# Tuning a minibinder against avian CA074

The target was CA074, a protein from birds, possibly represented here by a single domain. Its binding site covered an exposed N-terminal strand, nearby hydrophobic patches and several charged loops.

Target sequence: MEGSALLLQPGLAQRRLAAVLRAHPAPFMDVSAGRQRPALCAPAEAEAIRGHLAALLAHLGGAEATGPVSSSEVVPAGWNLCTVVGVLLGYPASYTFSMEEGAENCLALTPLRVFTVQASCPRIKDGLRVQIYSFSIPESLCTELREVLDAWCDELKEAFGAQSDFVDLCISSEVVSLPAVAL

Starting 93-residue minibinder: GHLLSPRNGFTAQGNDGNIEVDAFLPDADEYDSLQEIVEAFLEVFEDQFDVDLDDFDVTIDVDEDSGTADIELERKRDGKRLRISFNYLSLSS

This is the structural model for those sequences.
Amino acid sequence: MEGSALLLQPGLAQRRLAAVLRAHPAPFMDVSAGRQRPALCAPAEAEAIRGHLAALLAHLGGAEATGPVSSSEVVPAGWNLCTVVGVLLGYPASYTFSMEEGAENCLALTPLRVFTVQASCPRIKDGLRVQIYSFSIPESLCTELREVLDAWCDELKEAFGAQSDFVDLCISSEVVSLPAVAL
Amino acid sequence: GHLLSPRNGFTAQGNDGNIEVDAFLPDADEYDSLQEIVEAFLEVFEDQFDVDLDDFDVTIDVDEDSGTADIELERKRDGKRLRISFNYLSLSS
């Protein structure tokens, strides 16, 4: 076993990668430790990340693959795992940061808007809404990412309407500040 | 954005009587097999949905060679079924 694991639906992962590669602005949030404030990733760094995601998409779509995806070859050294995982889990925007400045970030005491998705699933638990997933966006970037967030919300509502296992969808958000944020 | 709570990422969606789940397990190298990874996932599932798996008849079918897992949960009190299936992707760095 080598490092982290992702349990995923490969077709969905491919769709998510393709969508992010088409997105404008690029939905990567630079939170490198040397920054005073989070910002959307600069074009050169965004293109590097797109190159990584395109290689991953090609790997997942390769017809030559005949078994499980190799663990040691999926995210080479030098790629930001936090960014890749955020895309694969379907977050509307993903954090990135400079690997040369260590694993630290500039998010301590920074206002973060935390989005929470809840729904009921009677097959799992009667009558109670549960959190399906949650993610955060620096509050200062929410205006710049408004169209990205709106598209994500519309896509989620459409997907929710196409199935009947989850009912009573609730999307909510609140702003928090934390003394430390681990990515 | 990253989740602010547990280290594990988790998302779920319905698919006509199945629950499709994507999960990120950051400390997967602590486990020796896909079977153990599936058992760790089920603890995340219990916590995420605040359920007790003892309320279900659980069937796990792991194919270590193909890296796939299929899980069926049959709720003891009413016989309703839930299926979870996924492909395992081990990440590094």

The starting binder paired its backbone with the target's N-terminal strand, packed against target Leu7, Ile124 and Phe166, and formed salt bridges with target Arg16, Lys125 and Asp126. However plausible they look, all structures and outcomes here were computed rather than measured. Each step mutated the best design so far, called the reference.

## Step 1

The binder with leucine 4 to phenylalanine, tyrosine 31 to leucine and tyrosine 88 to threonine was predicted to match the reference. In the binder's N-terminal loop, Phe4 extended its packing beyond target Ser136 and Leu178 to Leu112, Val114, Val176 and Val181. Binder strand residue 88 kept target Leu7 but lost Ala5, while position 31 stayed off the interface. Nothing was kept.

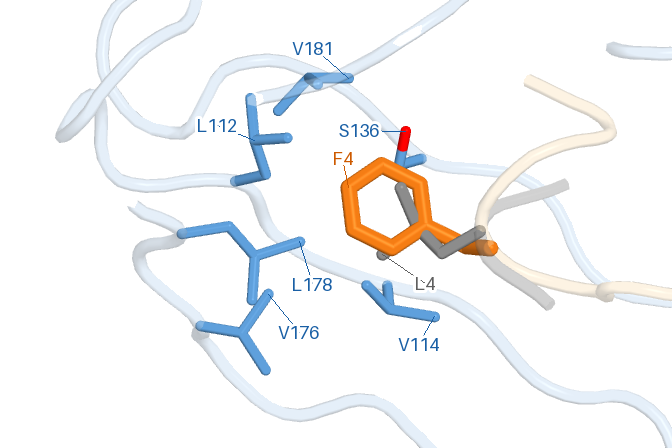
Leucine 4 to phenylalanine near target Val114, Leu178 and Val181, with the old side chain gray, the new one orange and target residues blue. Here and below, any dashes link polar atoms that lie close in one sampled model; the text goes by what most predictions agree on, which may be fewer bonds.

## Step 2

With glycine 1 to alanine, glycine 9 to phenylalanine and arginine 75 to leucine engineered in, the target was expected to find the binder an unchanged partner. Binder strand residue 75 lost its hydrogen bond to target Pro122 and salt bridge to Asp126, and the pose shifted. The other new residues made little or no contact, so the arginine looked dispensable. The reference stayed.

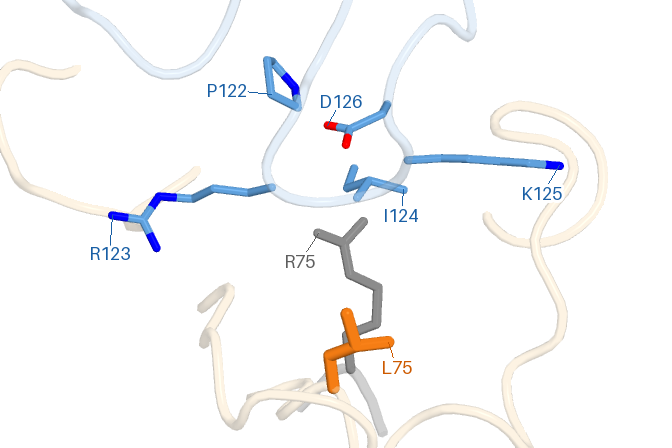
Arginine 75 to leucine beside the target loop from Pro122 to Asp126.

## Step 3

In silico, tyrosine 88 to leucine plus serine 90 to phenylalanine left affinity about the same. Both sat on the binder's last strand: Leu88 held target Leu7 but released Ala5, which Phe90 picked up alongside target Ser71. Packing may simply have moved between neighbors, and neither mutation was retained.

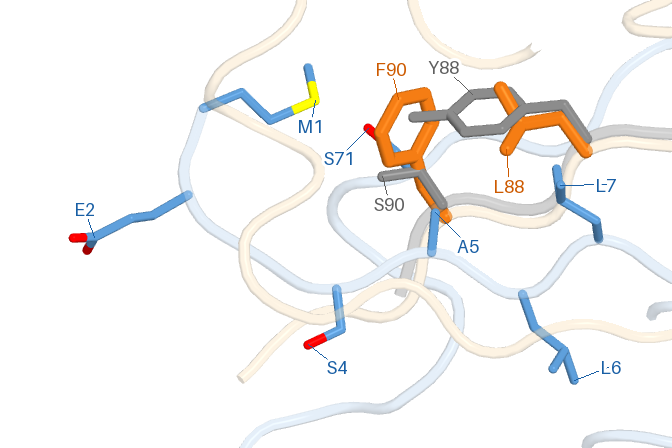
Tyrosine 88 to leucine and serine 90 to phenylalanine near target Ala5, Leu7 and Ser71.

## Step 4

The binder with glycine 17 to tyrosine, glutamine 48 to aspartate and phenylalanine 49 to proline fell far below the reference in predicted binding and was dropped. No reliable pose emerged. Previously, binder Gly17 and Gln48 had hydrogen-bonded to target Asp165 and Gln131, and binder Phe49 had covered target Ile124, Val130 and Phe166. Proline plausibly removed that packing and disturbed the helix, though no mutation was isolated.

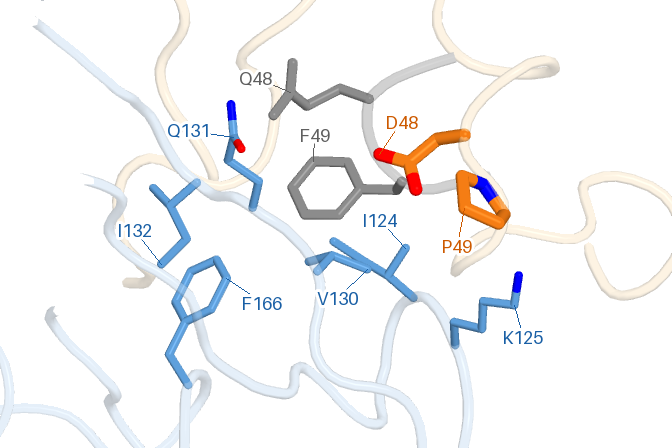
Glutamine 48 to aspartate and phenylalanine 49 to proline, laid onto the earlier pose near target Ile124, Gln131 and Phe166.

## Step 5

Engineering in arginine 77 to histidine, phenylalanine 86 to tyrosine and leucine 89 to isoleucine gave the target a partner predicted to be about as tight. Binder loop residue 77 lost its salt bridge to target Asp126. On the binder's last strand, Tyr86 still met target Leu7, and Ile89 lost target Val74 but kept its backbone bond to Leu6. These conservative strand swaps apparently preserved enough, but the reference stood.

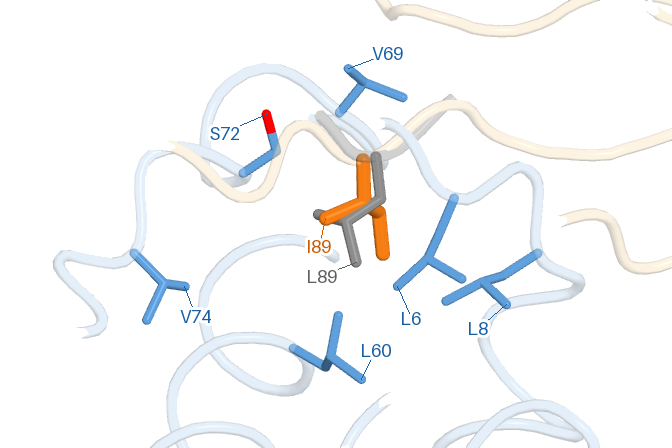
Leucine 89 to isoleucine among target Leu6, Leu8 and Val74.

## Step 6

In silico, leucine 4 to tyrosine, arginine 75 to asparagine and serine 93 to leucine did not appreciably alter affinity. Binder Tyr4 kept only target Leu178, while the binder's terminal Leu93 settled against target Leu81. Position 75 again lost its polar contacts without a net penalty. None was carried forward.

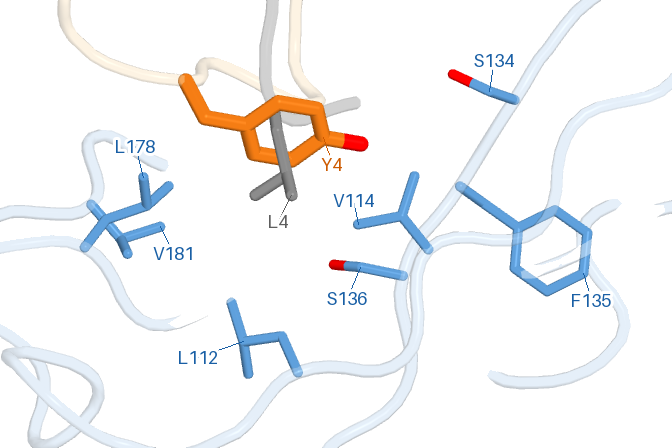
Leucine 4 to tyrosine near target Val114, Ser136 and Leu178.

## Step 7

The binder with leucine 4 to phenylalanine alone was computed to bind about as well as the reference, which remained in place. The ring added target Val114 and Val181 to its contacts, so broader hydrophobic packing from this position was apparently not enough to help.

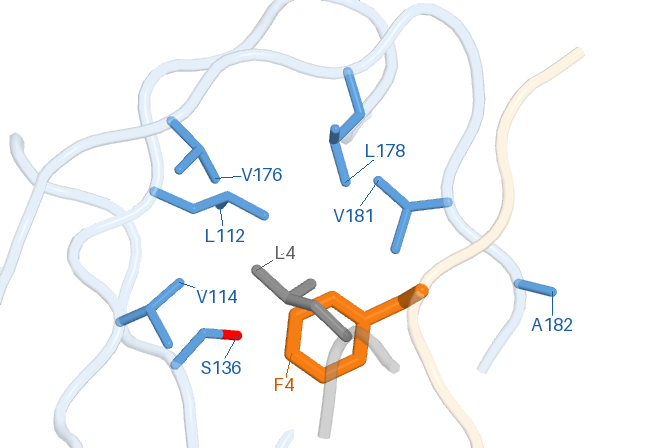
Leucine 4 to phenylalanine beside target Val114, Ser136, Leu178 and Val181.

## Step 8

With isoleucine 19 to valine, alanine 23 to arginine and serine 33 to proline built in, the target was predicted to find the binder a much looser partner. The variant could not be placed reliably and was discarded. Binder Ile19 had touched target Phe166, binder Ala23 had hydrogen-bonded and packed against target Leu7, and Ser33 had made no lasting contact. Arginine might have crowded the target strand, but any of the mutations could have contributed.

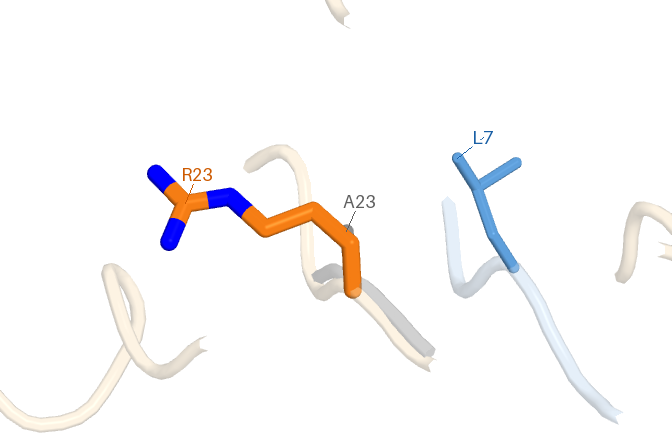
Alanine 23 to arginine beside target Leu7.

## Step 9

In silico, histidine 2 to arginine, alanine 23 to serine and phenylalanine 86 to proline lowered affinity and left the pose uncertain. Binder His2 had lacked a stable contact, whereas Ala23 and Phe86 had both rested on target Leu7. Proline has no backbone amide hydrogen and usually suits strands poorly, making it a reasonable suspect. The set was rejected.

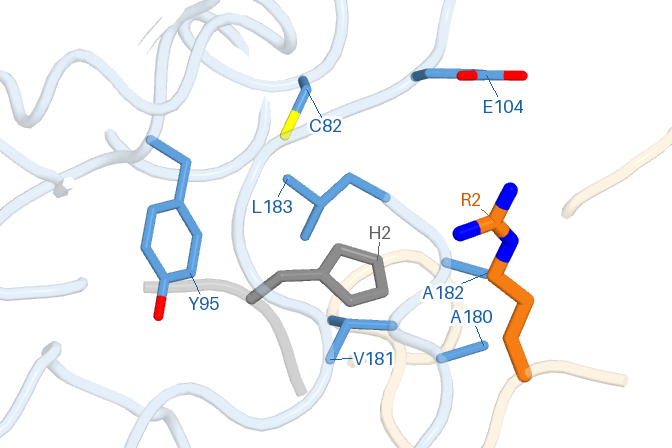
Histidine 2 to arginine, laid onto the earlier pose near target Tyr95, Glu104 and Ala182.

## Step 10

The binder with isoleucine 19 to lysine, glutamine 48 to asparagine and arginine 75 to valine was predicted to underperform the reference and was set aside, with no dependable pose. Losing binder Arg75 had been tolerated before. Suspicion therefore fell more on placing a charge where binder strand residue 19 met target Phe166, or shortening the side chain that reached target Gln131.

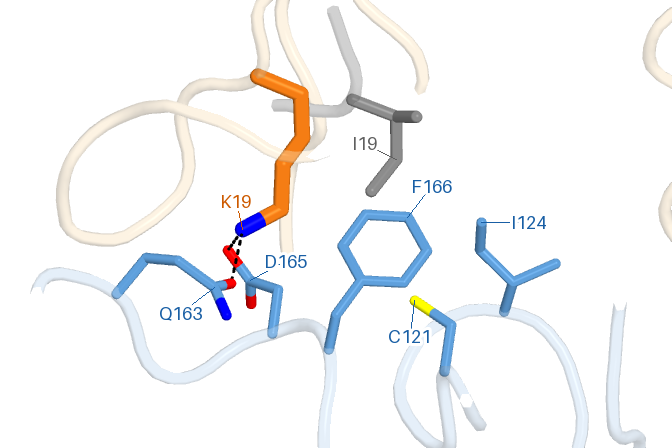
Isoleucine 19 to lysine near target Ile124, Asp165 and Phe166.

## Step 11

Once arginine 81 to proline and serine 92 to arginine were introduced, the target was expected to see an equivalent partner. Binder strand residue 81 kept its backbone hydrogen bond to target Arg123, so proline was tolerated at this spot. Arg92 in the binder's tail found no lasting contact, and the reference was unchanged.

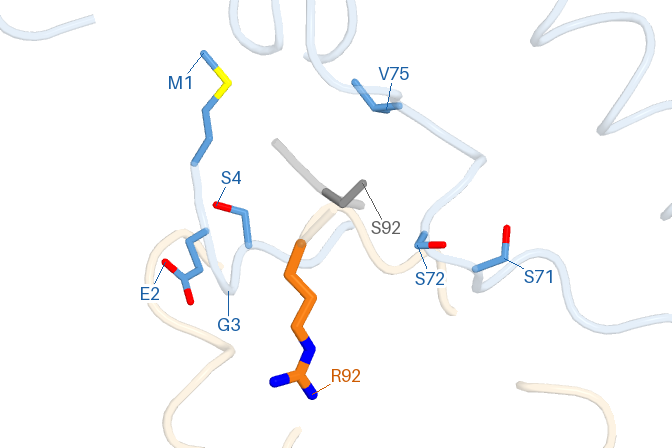
Serine 92 to arginine near target Glu2 and Val75.

## Step 12

In silico, tyrosine 31 to tryptophan made little difference to affinity and was not kept. Neither side chain in this binder loop engaged the target consistently, which probably explained the result.

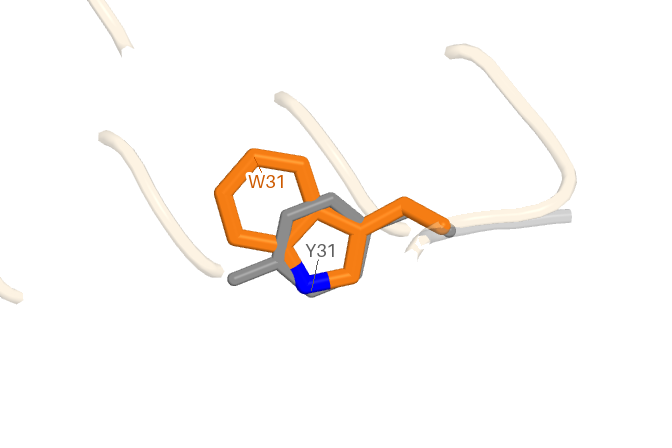
Tyrosine 31 to tryptophan, with no target residue close enough to draw.

## Step 13

The binder with isoleucine 19 to lysine and arginine 75 to leucine trailed the reference badly in predicted binding, lacked a trustworthy pose and was dropped. The same leucine had been tolerated in step 2, which pointed toward binder Lys19. Burying its charge against target Phe166 would likely be costly, although a combined effect remained possible.

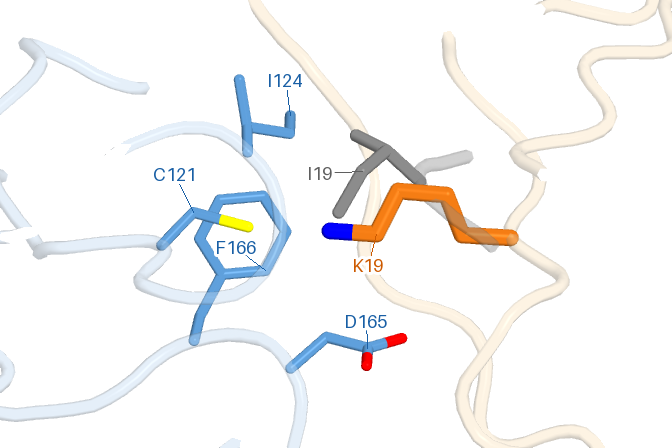
Isoleucine 19 to lysine beside target Cys121, Ile124 and Phe166.

## Step 14

With histidine 2 to glutamine, phenylalanine 10 to isoleucine and glutamate 20 to aspartate engineered in, the modelled target found the binder neither tighter nor looser. Binder loop residues Gln2 and Ile10 only grazed the surface, and binder Asp20 preserved the packing on target Gln9. The reference stayed.

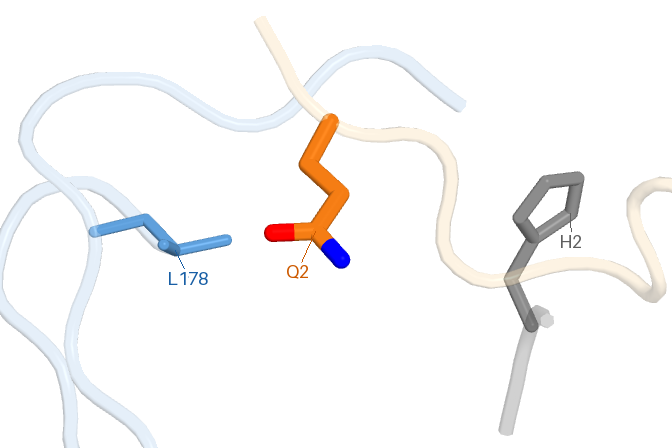
Histidine 2 to glutamine near target Leu178, with the old binder laid onto the new pose.

## Step 15

In silico, leucine 4 to asparagine together with aspartate 22 to proline raised affinity, and this variant became the reference. Binder loop residue 22 traded a hydrogen bond to target Gln9 and a salt bridge to Arg16 for packing on Leu12. Nearby, binder Glu20 gained contact with target Leu12 and a salt bridge to Arg15. Binder Asn4 gave up the leucine's packing and only brushed target Leu183. Proline may have stiffened the loop against a hydrophobic spot on the target helix, but neither mutation was tested alone.

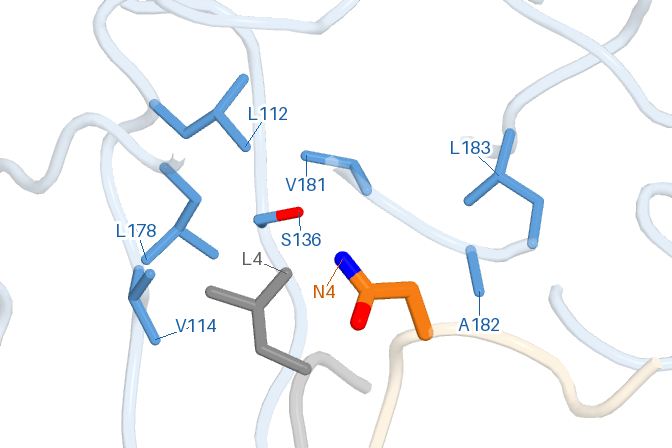
Leucine 4 to asparagine near target Ser136, Leu178 and Leu183.

## Step 16

The binder with glutamine 13 to phenylalanine was predicted to outbind the reference and replaced it. On the binder's first strand, glutamine had only skimmed target Arg15, Ala159 and Phe166. Phenylalanine nestled against target Leu156, Ala159, Phe160 and Phe166, while binder Ile19 left Phe166 and gained a backbone bond to target Gln9. This single mutation earned the credit, probably because an aromatic ring suited the nonpolar patch better than an amide.

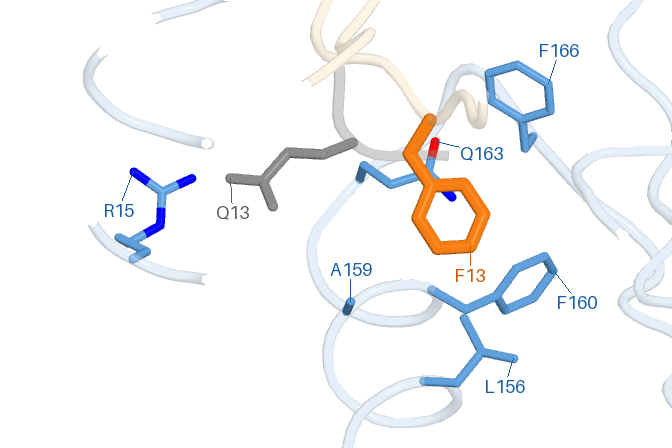
Glutamine 13 to phenylalanine among target Leu156, Ala159, Phe160 and Phe166.

## Step 17

Adding asparagine 4 to tyrosine, glutamate 20 to asparagine and valine 21 to alanine was expected to leave the target an equally tight partner. By now, binder Asn4 packed against target Tyr91, Phe135 and Ser136 and hydrogen-bonded to the Ser136 backbone; tyrosine exchanged these for target Leu178. Binder Ala21 lost a backbone bond to target Gln9, while binder Asn20 touched both Gln9 and Leu12. Gains and losses may have cancelled, and nothing was kept.

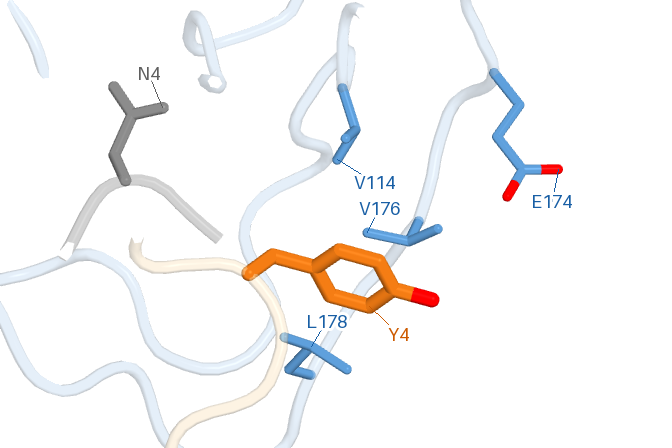
Asparagine 4 to tyrosine near target Val114 and Leu178, with the old binder laid onto the new pose.

## Step 18

In silico, glycine 9 to glutamine, aspartate 16 to glutamate and arginine 81 to tyrosine raised affinity, and all were carried forward. Binder loop residue 9, previously just brushing target Leu89, now hydrogen-bonded to target Tyr91. Binder Glu16 and Tyr81 retained their backbone bonds to target Asp165 and Arg123, and binder Asn15 gained a bond to target Ser164. The added polar contacts offered a plausible explanation, though the credit could not be divided.

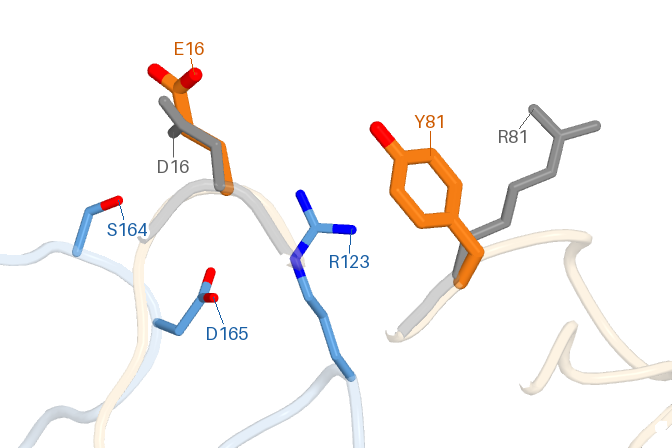
Aspartate 16 to glutamate and arginine 81 to tyrosine near target Arg123, Ser164 and Asp165.

## The final design and what the target wants

The step 18 design was the best overall, with predicted binding far better than the start. It carried six new residues: Asn4, Gln9, Phe13, Glu16, Pro22 and Tyr81.

Final sequence: GHLNSPRNQFTAFGNEGNIEVPAFLPDADEYDSLQEIVEAFLEVFEDQFDVDLDDFDVTIDVDEDSGTADIELERKRDGKYLRISFNYLSLSS

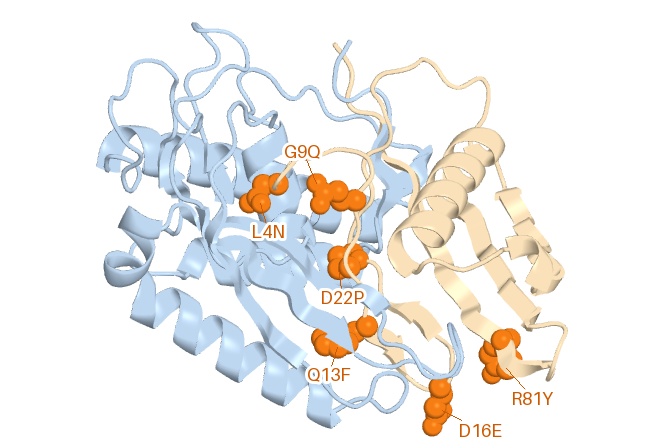
The final complex, with the target pale blue, the binder pale orange and side chains differing from the start as orange spheres.

The predictions favored a binder that gripped the target's N-terminal strand through backbone hydrogen bonds, using binder residues 19 to 24 and 85 to 91, with hydrophobic Phe24, Phe86 and Leu89 covering target Leu6, Leu7 and Leu8. Binder Phe49, Val51 and Leu82 supplied nonpolar packing around target Ile124, and the binder backbone at 15 to 17 held target Asp165.

The clearest side-chain preference was for phenylalanine at binder position 13, facing the patch around target Phe160 and Phe166. As parts of combined mutations, the predictions also favored proline at 22 against target Leu12, and amide side chains at 4 and 9 that hydrogen-bonded to target Ser136 and Tyr91.

Extra aromatic bulk at binder positions 4 and 31 brought no predicted gain, and either salt bridge to target Asp126 appeared expendable. The predictions argued most consistently against lysine at binder position 19. More tentatively, since other mutations came along, they argued against a bulky charged residue at 23 and against proline in place of the phenylalanines at 49 and 86.